# Mutating a minibinder against a Lar family protein

The target is a Lar family restriction alleviation protein from Enterobacterales, or possibly one domain of it. The starting design is a 66-residue minibinder.

Target: MNSLTYLEWMKHLPKDDGSYSSCECPACGKKGLSYQYFGFDNGDIGWKVIWCETCKSGVKISRTKILEGASRLIDFQEQERFFETKPELKLIV

Starting design: NLGLTEEDVRQIRRLATEMVKEGYSLEEFRDFLREHKFFDPEDEEGKRLIESAYRIGRRIVEALNN

The predicted pose of the binder on its target:
């Protein structure tokens, strides 16, 4: 169960996207957040999902700058499969 | 880049209301968004949405306190 607000999630996120693995989950306190960018072939704006691998709580950020060089899912079928393989995620959307 | 979506508007309005509830000013809200790369506060459409969302959030919070 993910009862946190967007603000509570964002307050706990690192300001650079490269530090997620050392970040504590605001829901359960366990260290280590995962993330995935989503977007288009080009440009630097997309969206992302951040979640805790331990308690599966997370947040969807609908508009974010994608770090240069970061992996992003563009193909609709790959995006759909991402969520289908992770049905346990409890995302604030 | 793409224009703002309905999801973007909903999310920023929700966040603005949450920040007003916790006592953040408009300037603190704008700085928070810039720091976290949530929206581009330098984009003119984004600037107006940020200000509008904050104003709406203030009205919501004031109504709740009555």
């Amino acid at each position: 169960m993910n009862s946190l607000t967007y603000l509570e999630w964002m307050k706990h996120l690192p300001k650079d996207d490269g530090s997620y693995s050392s970040c504590e989950c605001p829901a359960c306190g366990k260290k280590g957040l995962s993330y995935q960018y989503f977007g288009f072939d080009n440009g630097d704006i997309g969206w992302k999902v951040i979640w805790c691998e331990t308690c599966k709580s997370g947040v969807k950020i609908s508009r974010t700058k994608i770090l240069e060089g970061a992996s992003r899912l563009i193909d609709f079928q790959e995006q759909e499969r991402f969520f289908e393989t992770k049905p346990e995620l409890k995302l604030i959307v | 880049n793409l224009g703002l979506t309905e999801e973007d508007v909903r999310q920023i309005r929700r966040l603005a209301t949450e920040m007003v509830k916790e006592g953040y000013s408009l300037e603190e809200f704008r700085d928070f968004l810039r720091e976290h790369k949530f929206f581009d506060p330098e984009d003119e459409e984004g600037k107006r949405l940020i200000e509008s969302a904050y104003r709406i959030g203030r009205r919501i919070v004031e109504a709740l306190n009555n």

The binder's first helix provides much of the interface. Its E7, D8 and Q11 meet the target's K60, S62 and R63, while its L15, E18 and M19 lie against the target helix bearing Y6 and L7. The binder's second helix reaches target M10, K11 and K15, and the following loop touches target R63 and K65.

Every structure and effect described here is a model's prediction, plausible but not checked by experiment. Each mutant is compared with the parent, meaning the best design so far. Mutated positions always belong to the binder.

## 1. Positions 1 and 37

With N to F at position 1 and K to L at position 37, predicted binding is about the same. Position 1 goes from grazing target I45 to having no steady contact. Binder L37 trades the lysine's packing on target K65 for packing on M10 and a backbone hydrogen bond to R63. Binder D8 loses its salt bridge to that arginine, so gains and losses may cancel. The parent stays.

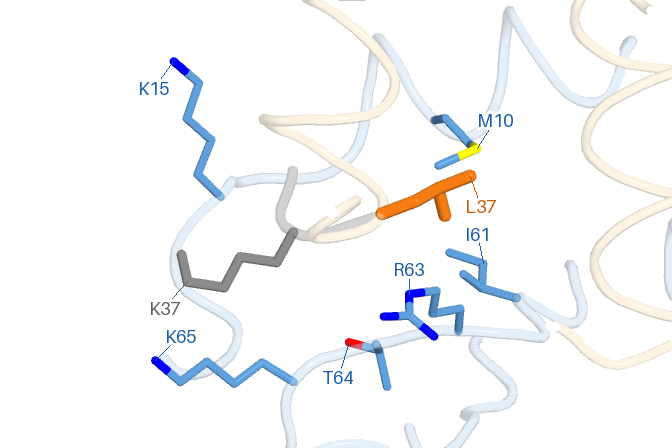
K to L at position 37, with the old side chain in gray, the new one in orange and target residues including M10, R63 and K65 in blue. Dashes in these pictures mark polar contacts in a single prediction; a bond that most other predictions lack is treated as absent in the text.

## 2. Positions 18 and 37

Changing E to Q at position 18 and K to R at position 37 is expected to give a weaker binder. The mutant cannot be placed reliably, so its contacts are unknown. In the parent, K37 rests on target K65, and E18 hydrogen bonds to the backbone of target Y6 and L7. A carboxylate suits the exposed backbone NH groups at the start of a helix, and neutral glutamine may serve less well. Neither mutation is kept.

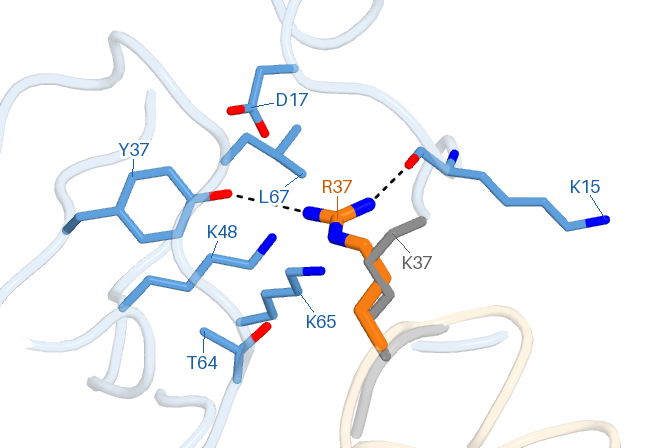
K to R at position 37, near target Y37, K48, K65 and L67.

## 3. Positions 7 and 11

The mutant with E to L at position 7 and Q to E at position 11 is expected to be a much weaker binder, and its position on the target is uncertain. Leucine cannot reproduce binder E7's salt bridge with target K60. Binder Q11 hydrogen bonds to target Y6, S62 and the backbone of K60 and S62, and glutamate lacks its amide's ability to donate. Either loss could matter, and the parent stands.

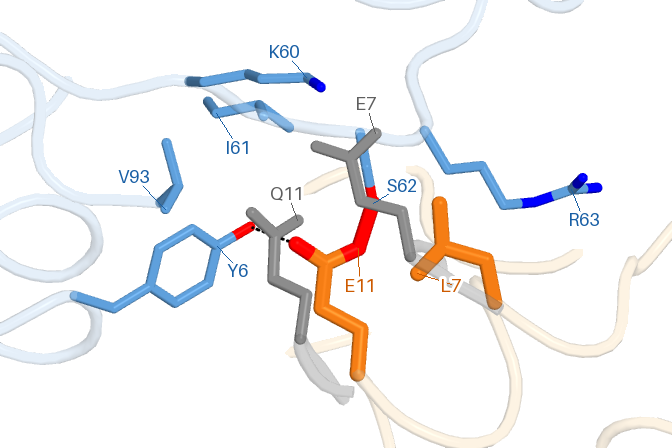
E to L at position 7 and Q to E at position 11, beside target Y6, K60 and S62.

## 4. Positions 13 and 37

R to I at position 13, paired with K to R at position 37, is expected to make a stronger binder. Position 13 has no steady target contact before or after. Where the lysine only packed on target K65, R37 also hydrogen bonds to that residue's backbone and to target Y37, and lies against L67. This broader grip may outweigh the like charge of nearby target K48, although position 13 could contribute indirectly. Arginine also appeared in mutant 2, which casts suspicion on the glutamine there. This mutant becomes the parent.

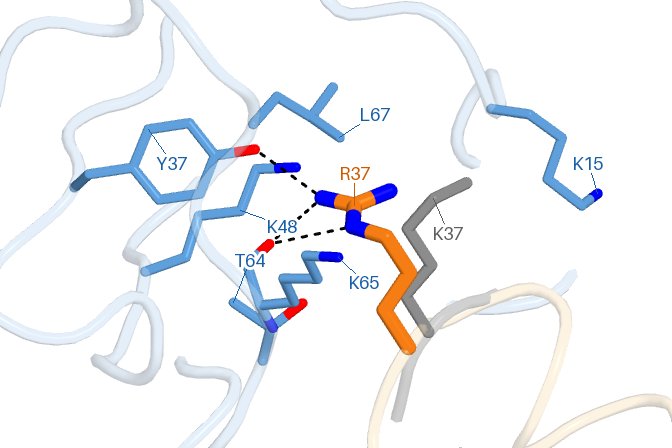
K to R at position 37, among target Y37, K48, K65 and L67.

## 5. Positions 14 and 37

A much weaker binder is expected from R to W at position 14 and R to T at position 37. No dependable binding arrangement emerges. The parent's R14 lies on target Y6 and hydrogen bonds to the backbone of V93, the target's last residue. Tryptophan may be too bulky there, and threonine is probably too short for the contacts of binder R37. Both mutations are dropped.

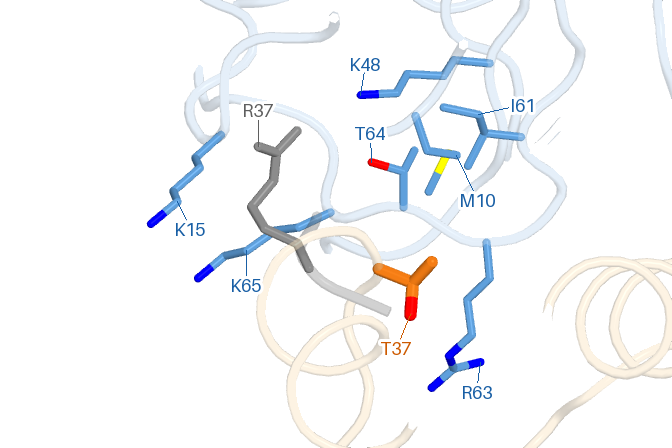
R to T at position 37, with target K15, K48, T64 and K65.

## 6. Positions 2 and 24

Replacing L with I at position 2 and Y with A at position 24 is expected to weaken binding. Position 2 keeps its backbone hydrogen bond to target R63. Alanine, however, cannot make the tyrosine's hydrogen bond to target K11, and binder E18 also loses its bonds to the backbone of target Y6 and L7. The contacts point toward position 24, without isolating it. The parent is retained.

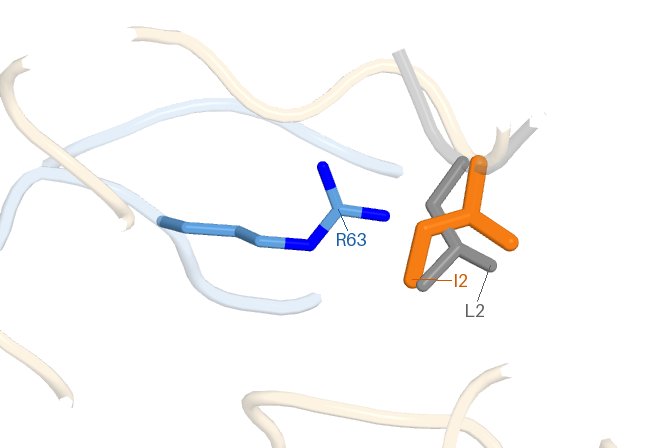
L to I at position 2, next to target R63.

## 7. Positions 8 and 18

D to N at position 8 and E to Q at position 18 together yield what is expected to be a weaker binder. Binder N8 still meets target S62 and R63, adding a hydrogen bond to the S62 backbone. Binder Q18 keeps only its packing on target L7, without the glutamate's backbone hydrogen bonds. That suggests the charge at position 18 matters, though both mutations remove an acid. Neither is carried forward.

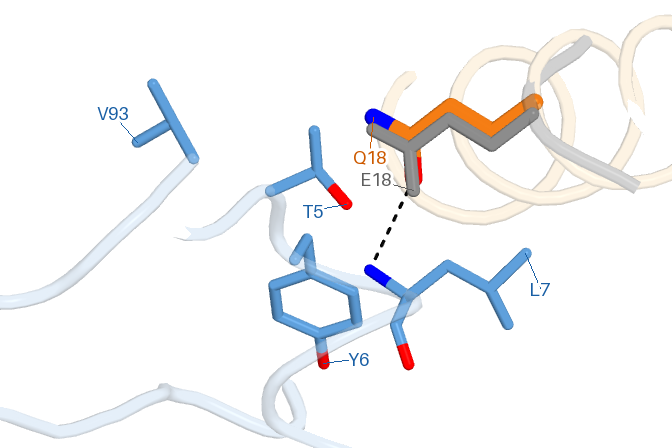
E to Q at position 18, facing target T5, Y6 and L7.

## 8. Positions 14 and 18

With R to M at position 14 and E to Y at position 18, the design is expected to be a far weaker binder. Binder M14 still lies on target Y6 but cannot hydrogen bond to V93. Binder Y18 rests against target T5 and L7 without bonding to the backbone of Y6 and L7. Packing alone appears a poor substitute for this pair of polar attachments. The parent is unchanged.

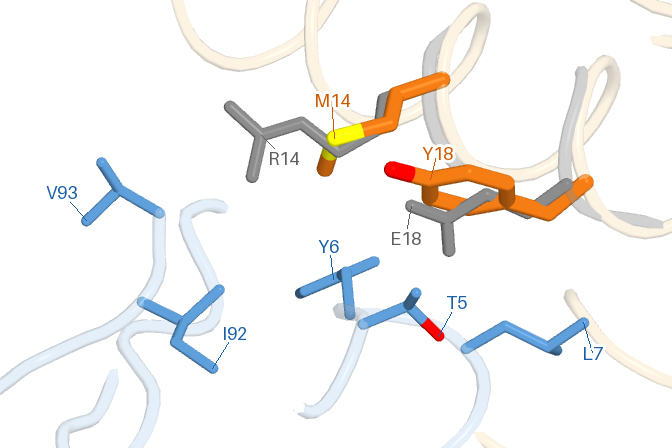
R to M at position 14 and E to Y at position 18, near target T5, Y6, L7 and V93.

## 9. Positions 2 and 38

A stronger binder is expected when L goes to A at position 2 and F to M at position 38. Binder A2 only brushes target R63, where the leucine's backbone made a hydrogen bond. Binder M38 keeps the phenylalanine's packing on target M10 and I61 but leaves R63. Around it, binder F39 gains a backbone hydrogen bond with target R63, and binder H36 reaches target L13. Flexible methionine may let the loop settle better, though the mutations are not separated. Both enter the parent.

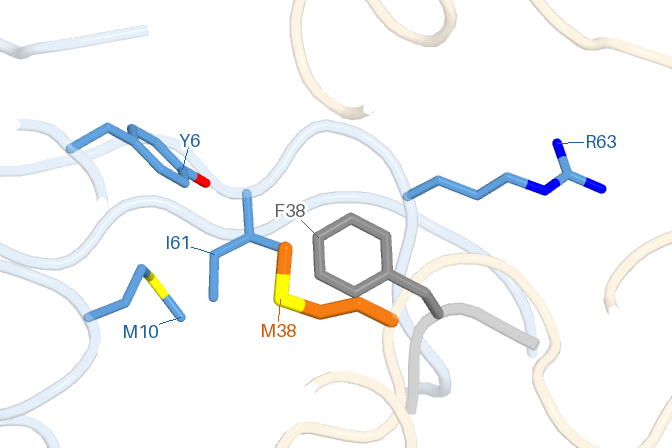
F to M at position 38, beside target M10, I61 and R63.

## 10. Positions 4 and 11

Mutating L to P at position 4 and Q to R at position 11 is expected to produce a much weaker binder. Proline touches target R63, as leucine did. Binder R11 keeps a hydrogen bond to target S62 but loses the glutamine's bonds to Y6 and the target backbone, and it brings positive charge close to target K60. Lost bonds and repulsion are a plausible explanation. The parent stays.

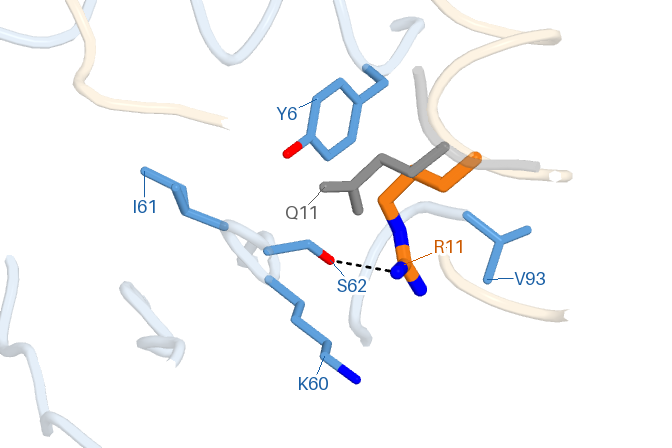
Q to R at position 11, among target Y6, K60 and S62.

## 11. Positions 18 and 37

E to V at position 18 with R to L at position 37 is expected to be a far weaker binder, and no reliable placement is found. Valine cannot make the glutamate's hydrogen bonds to the backbone of target Y6 and L7, nor leucine the arginine's bond to the backbone of target K15. Leucine was tolerated in mutant 1, so position 18 is suspect, but the surrounding design has since changed. Both are discarded.

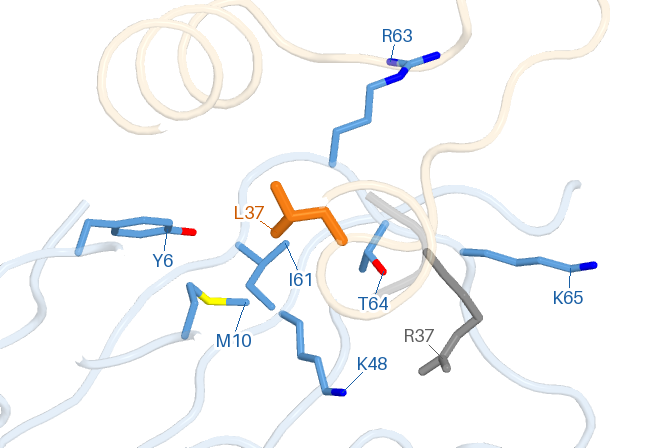
R to L at position 37, with the mutant laid onto the parent's pose near target M10, K48 and K65.

## 12. Positions 32 and 35

The combination of F to M at position 32 and E to D at position 35 is expected to be a stronger binder. Binder M32 keeps the phenylalanine's contact with target M10 and K11 and gives up L7, which binder Y24 now touches. Binder D35 forms a salt bridge with target K15, which the parent's glutamate only leaned on. Better charge pairing, repacking or both may be responsible, despite binder E22 losing its salt bridge with target K11. This is the new parent.

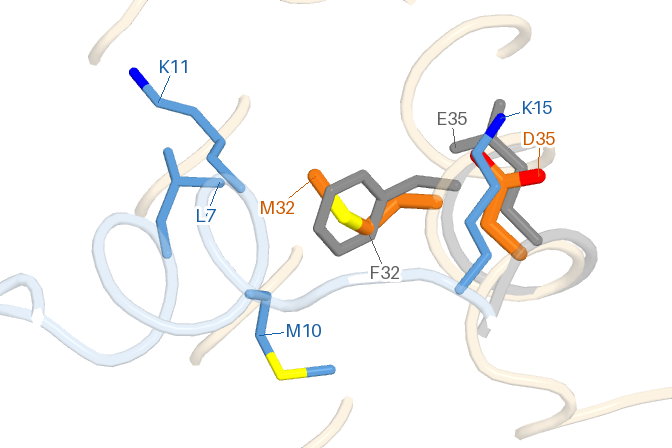
F to M at position 32 and E to D at position 35, against target L7, M10, K11 and K15.

## 13. Positions 6 and 14

Little change in binding is expected from E to R at position 6 and R to M at position 14. Position 6 stays clear of the target. Binder M14 keeps the packing on target Y6 and loses the hydrogen bond to V93, but binder R10 takes that bond over, perhaps compensating. Methionine is thus tolerable in this setting, hinting that the tyrosine was the larger problem in mutant 8. The parent is kept.

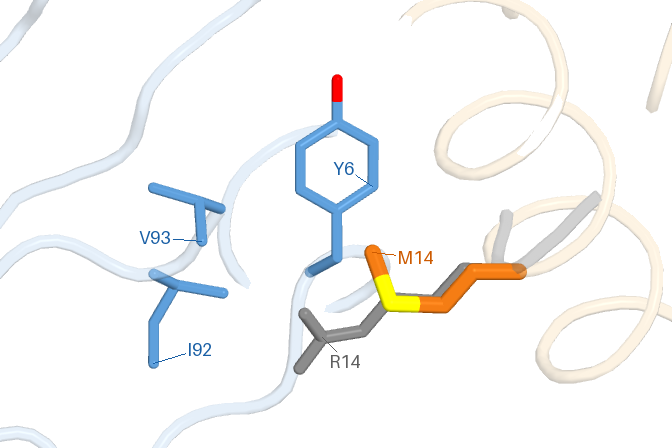
R to M at position 14, near target Y6, I92 and V93.

## 14. Positions 4 and 18

After L to A at position 4 and E to M at position 18, the design is expected to be a weaker binder. Alanine still touches target R63. Methionine preserves the glutamate's packing on target Y6 and L7 but not its hydrogen bonds to their backbone. New salt bridges elsewhere, to target K11 and D17, apparently do not make up the difference. Neither mutation is adopted.

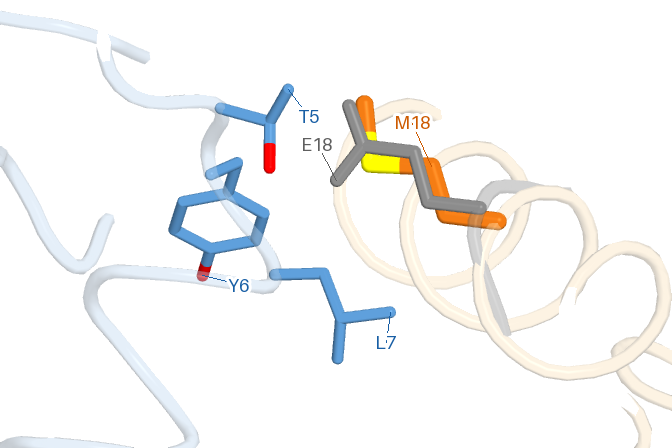
E to M at position 18, beside target T5, Y6 and L7.

## 15. Positions 2 and 37

Reverting A to L at position 2 and R to K at position 37 is expected to leave binding about level. Either residue at position 2 hydrogen bonds to target R63 through its backbone. Binder K37 no longer bonds to target Y37, but it retains the packing on K65 and L67 and backbone links to K15 and K65. A long basic side chain of either kind seems adequate in this setting. The parent stands.

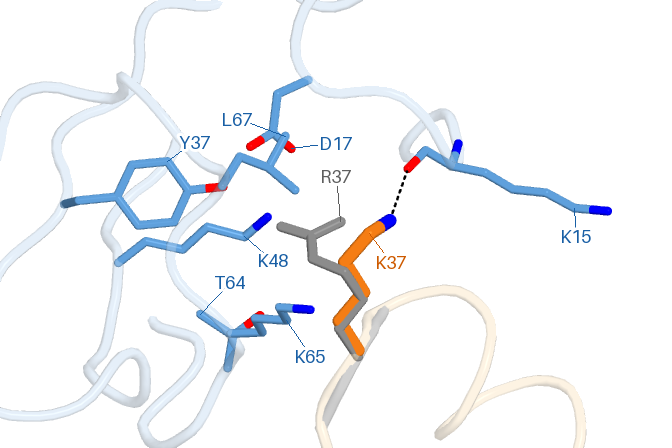
R to K at position 37, with target K15, Y37, K65 and L67.

## 16. Positions 7 and 11

E to A at position 7 plus Q to Y at position 11 is expected to give a much weaker binder. Alanine abandons the salt bridge with target K60. Tyrosine still hydrogen bonds to target Y6 and the S62 backbone, but misses the S62 side chain and the K60 backbone. Binder D8 also loses its hydrogen bond to S62, suggesting that the ring disturbs this polar cluster. Both mutations are dropped.

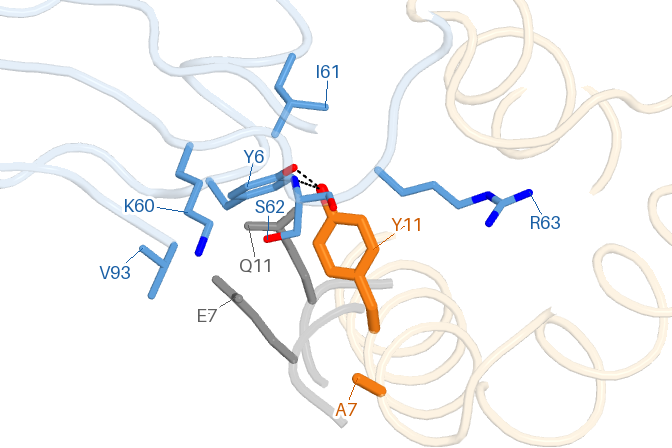
E to A at position 7 and Q to Y at position 11, near target Y6, K60, S62 and R63.

## 17. Positions 15 and 19

A far weaker binder is expected with L to P at position 15 and M to Y at position 19. Tyrosine lies on target L7 as methionine did, whereas proline keeps only Y6 of the leucine's contacts with target Y6 and L7. Binder R14 and E18 also pull away from Y6. Proline lacks a backbone NH and probably distorts the helix carrying these residues. The parent remains.

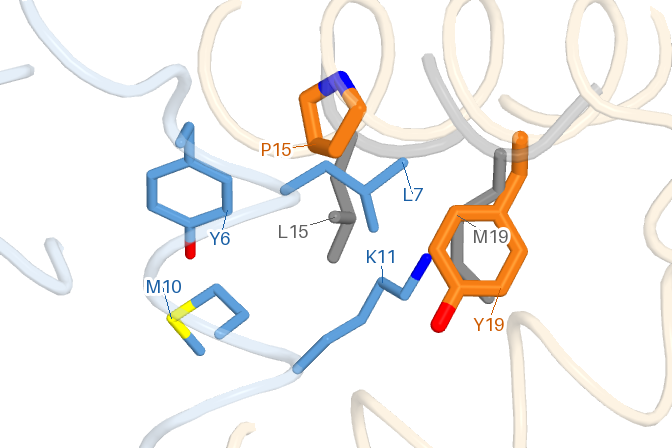
L to P at position 15 and M to Y at position 19, against target Y6, L7 and M10.

## 18. Positions 11 and 22

The mutant carrying Q to Y at position 11 and E to Q at position 22 is expected to be a much weaker binder. Position 22 keeps its contact with target L7. Tyrosine again loses the glutamine's bonds to the target's S62 side chain and K60 backbone. Although binder E7 is present this time, its salt bridge to K60 disappears, as does the bond from binder D8 to S62. The repeated pattern implicates the tyrosine, and the parent is unchanged.

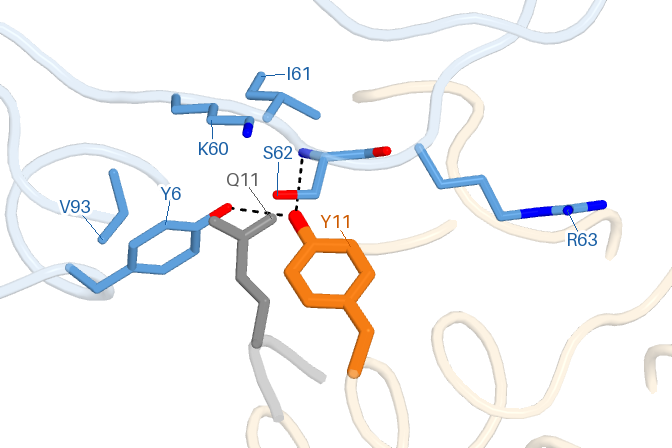
Q to Y at position 11, among target Y6, K60, S62 and R63.

## What the target wants

The best design is mutant 12, which has a confidently modelled interface and is expected to be a much stronger binder than the start. It carries A2, I13, M32, D35, R37 and M38.

Final design: NAGLTEEDVRQIIRLATEMVKEGYSLEEFRDMLRDHRMFDPEDEEGKRLIESAYRIGRRIVEALNN

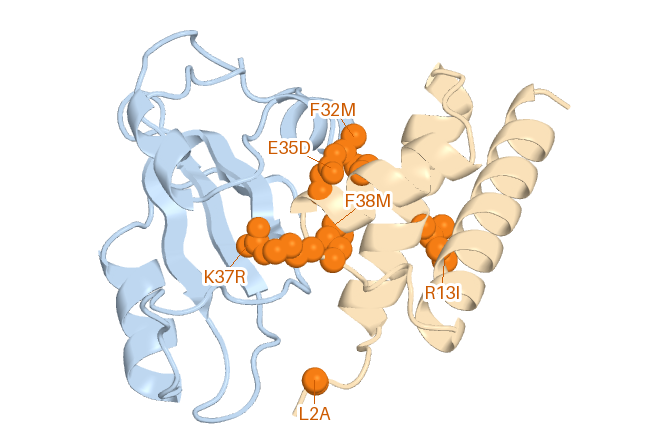
The final complex, with the target in pale blue, the binder in pale orange and side chains that differ from the start as orange spheres.

The predictions favor an intact first helix with precise polar anchors. Binder Q11 supplies a compact amide for target Y6, K60 and S62, supported by the acids E7 and D8. Binder E18 supplies a carboxylate for the backbone of target Y6 and L7. Every mutant replacing Q11 or E18 is predicted to bind more weakly, although each also carries a second mutation. Binder L15 and M19 add hydrophobic cover around target Y6 and L7, and Y24 offers a hydrogen bond to target K11.

Farther along the binder, the favored design has flexible methionines at position 32, against target M10 and K11, and position 38, against target I61. It places a short acid at position 35 for target K15, and arginine at position 37 along target K65 and L67, where lysine appears serviceable too. These gains came in pairs, so individual credit is uncertain. Position 2 binds through its backbone and seems permissive.

The predictions argue against charged or aromatic residues at position 11, uncharged residues at position 18, proline within the first helix, and trimming position 24 to alanine.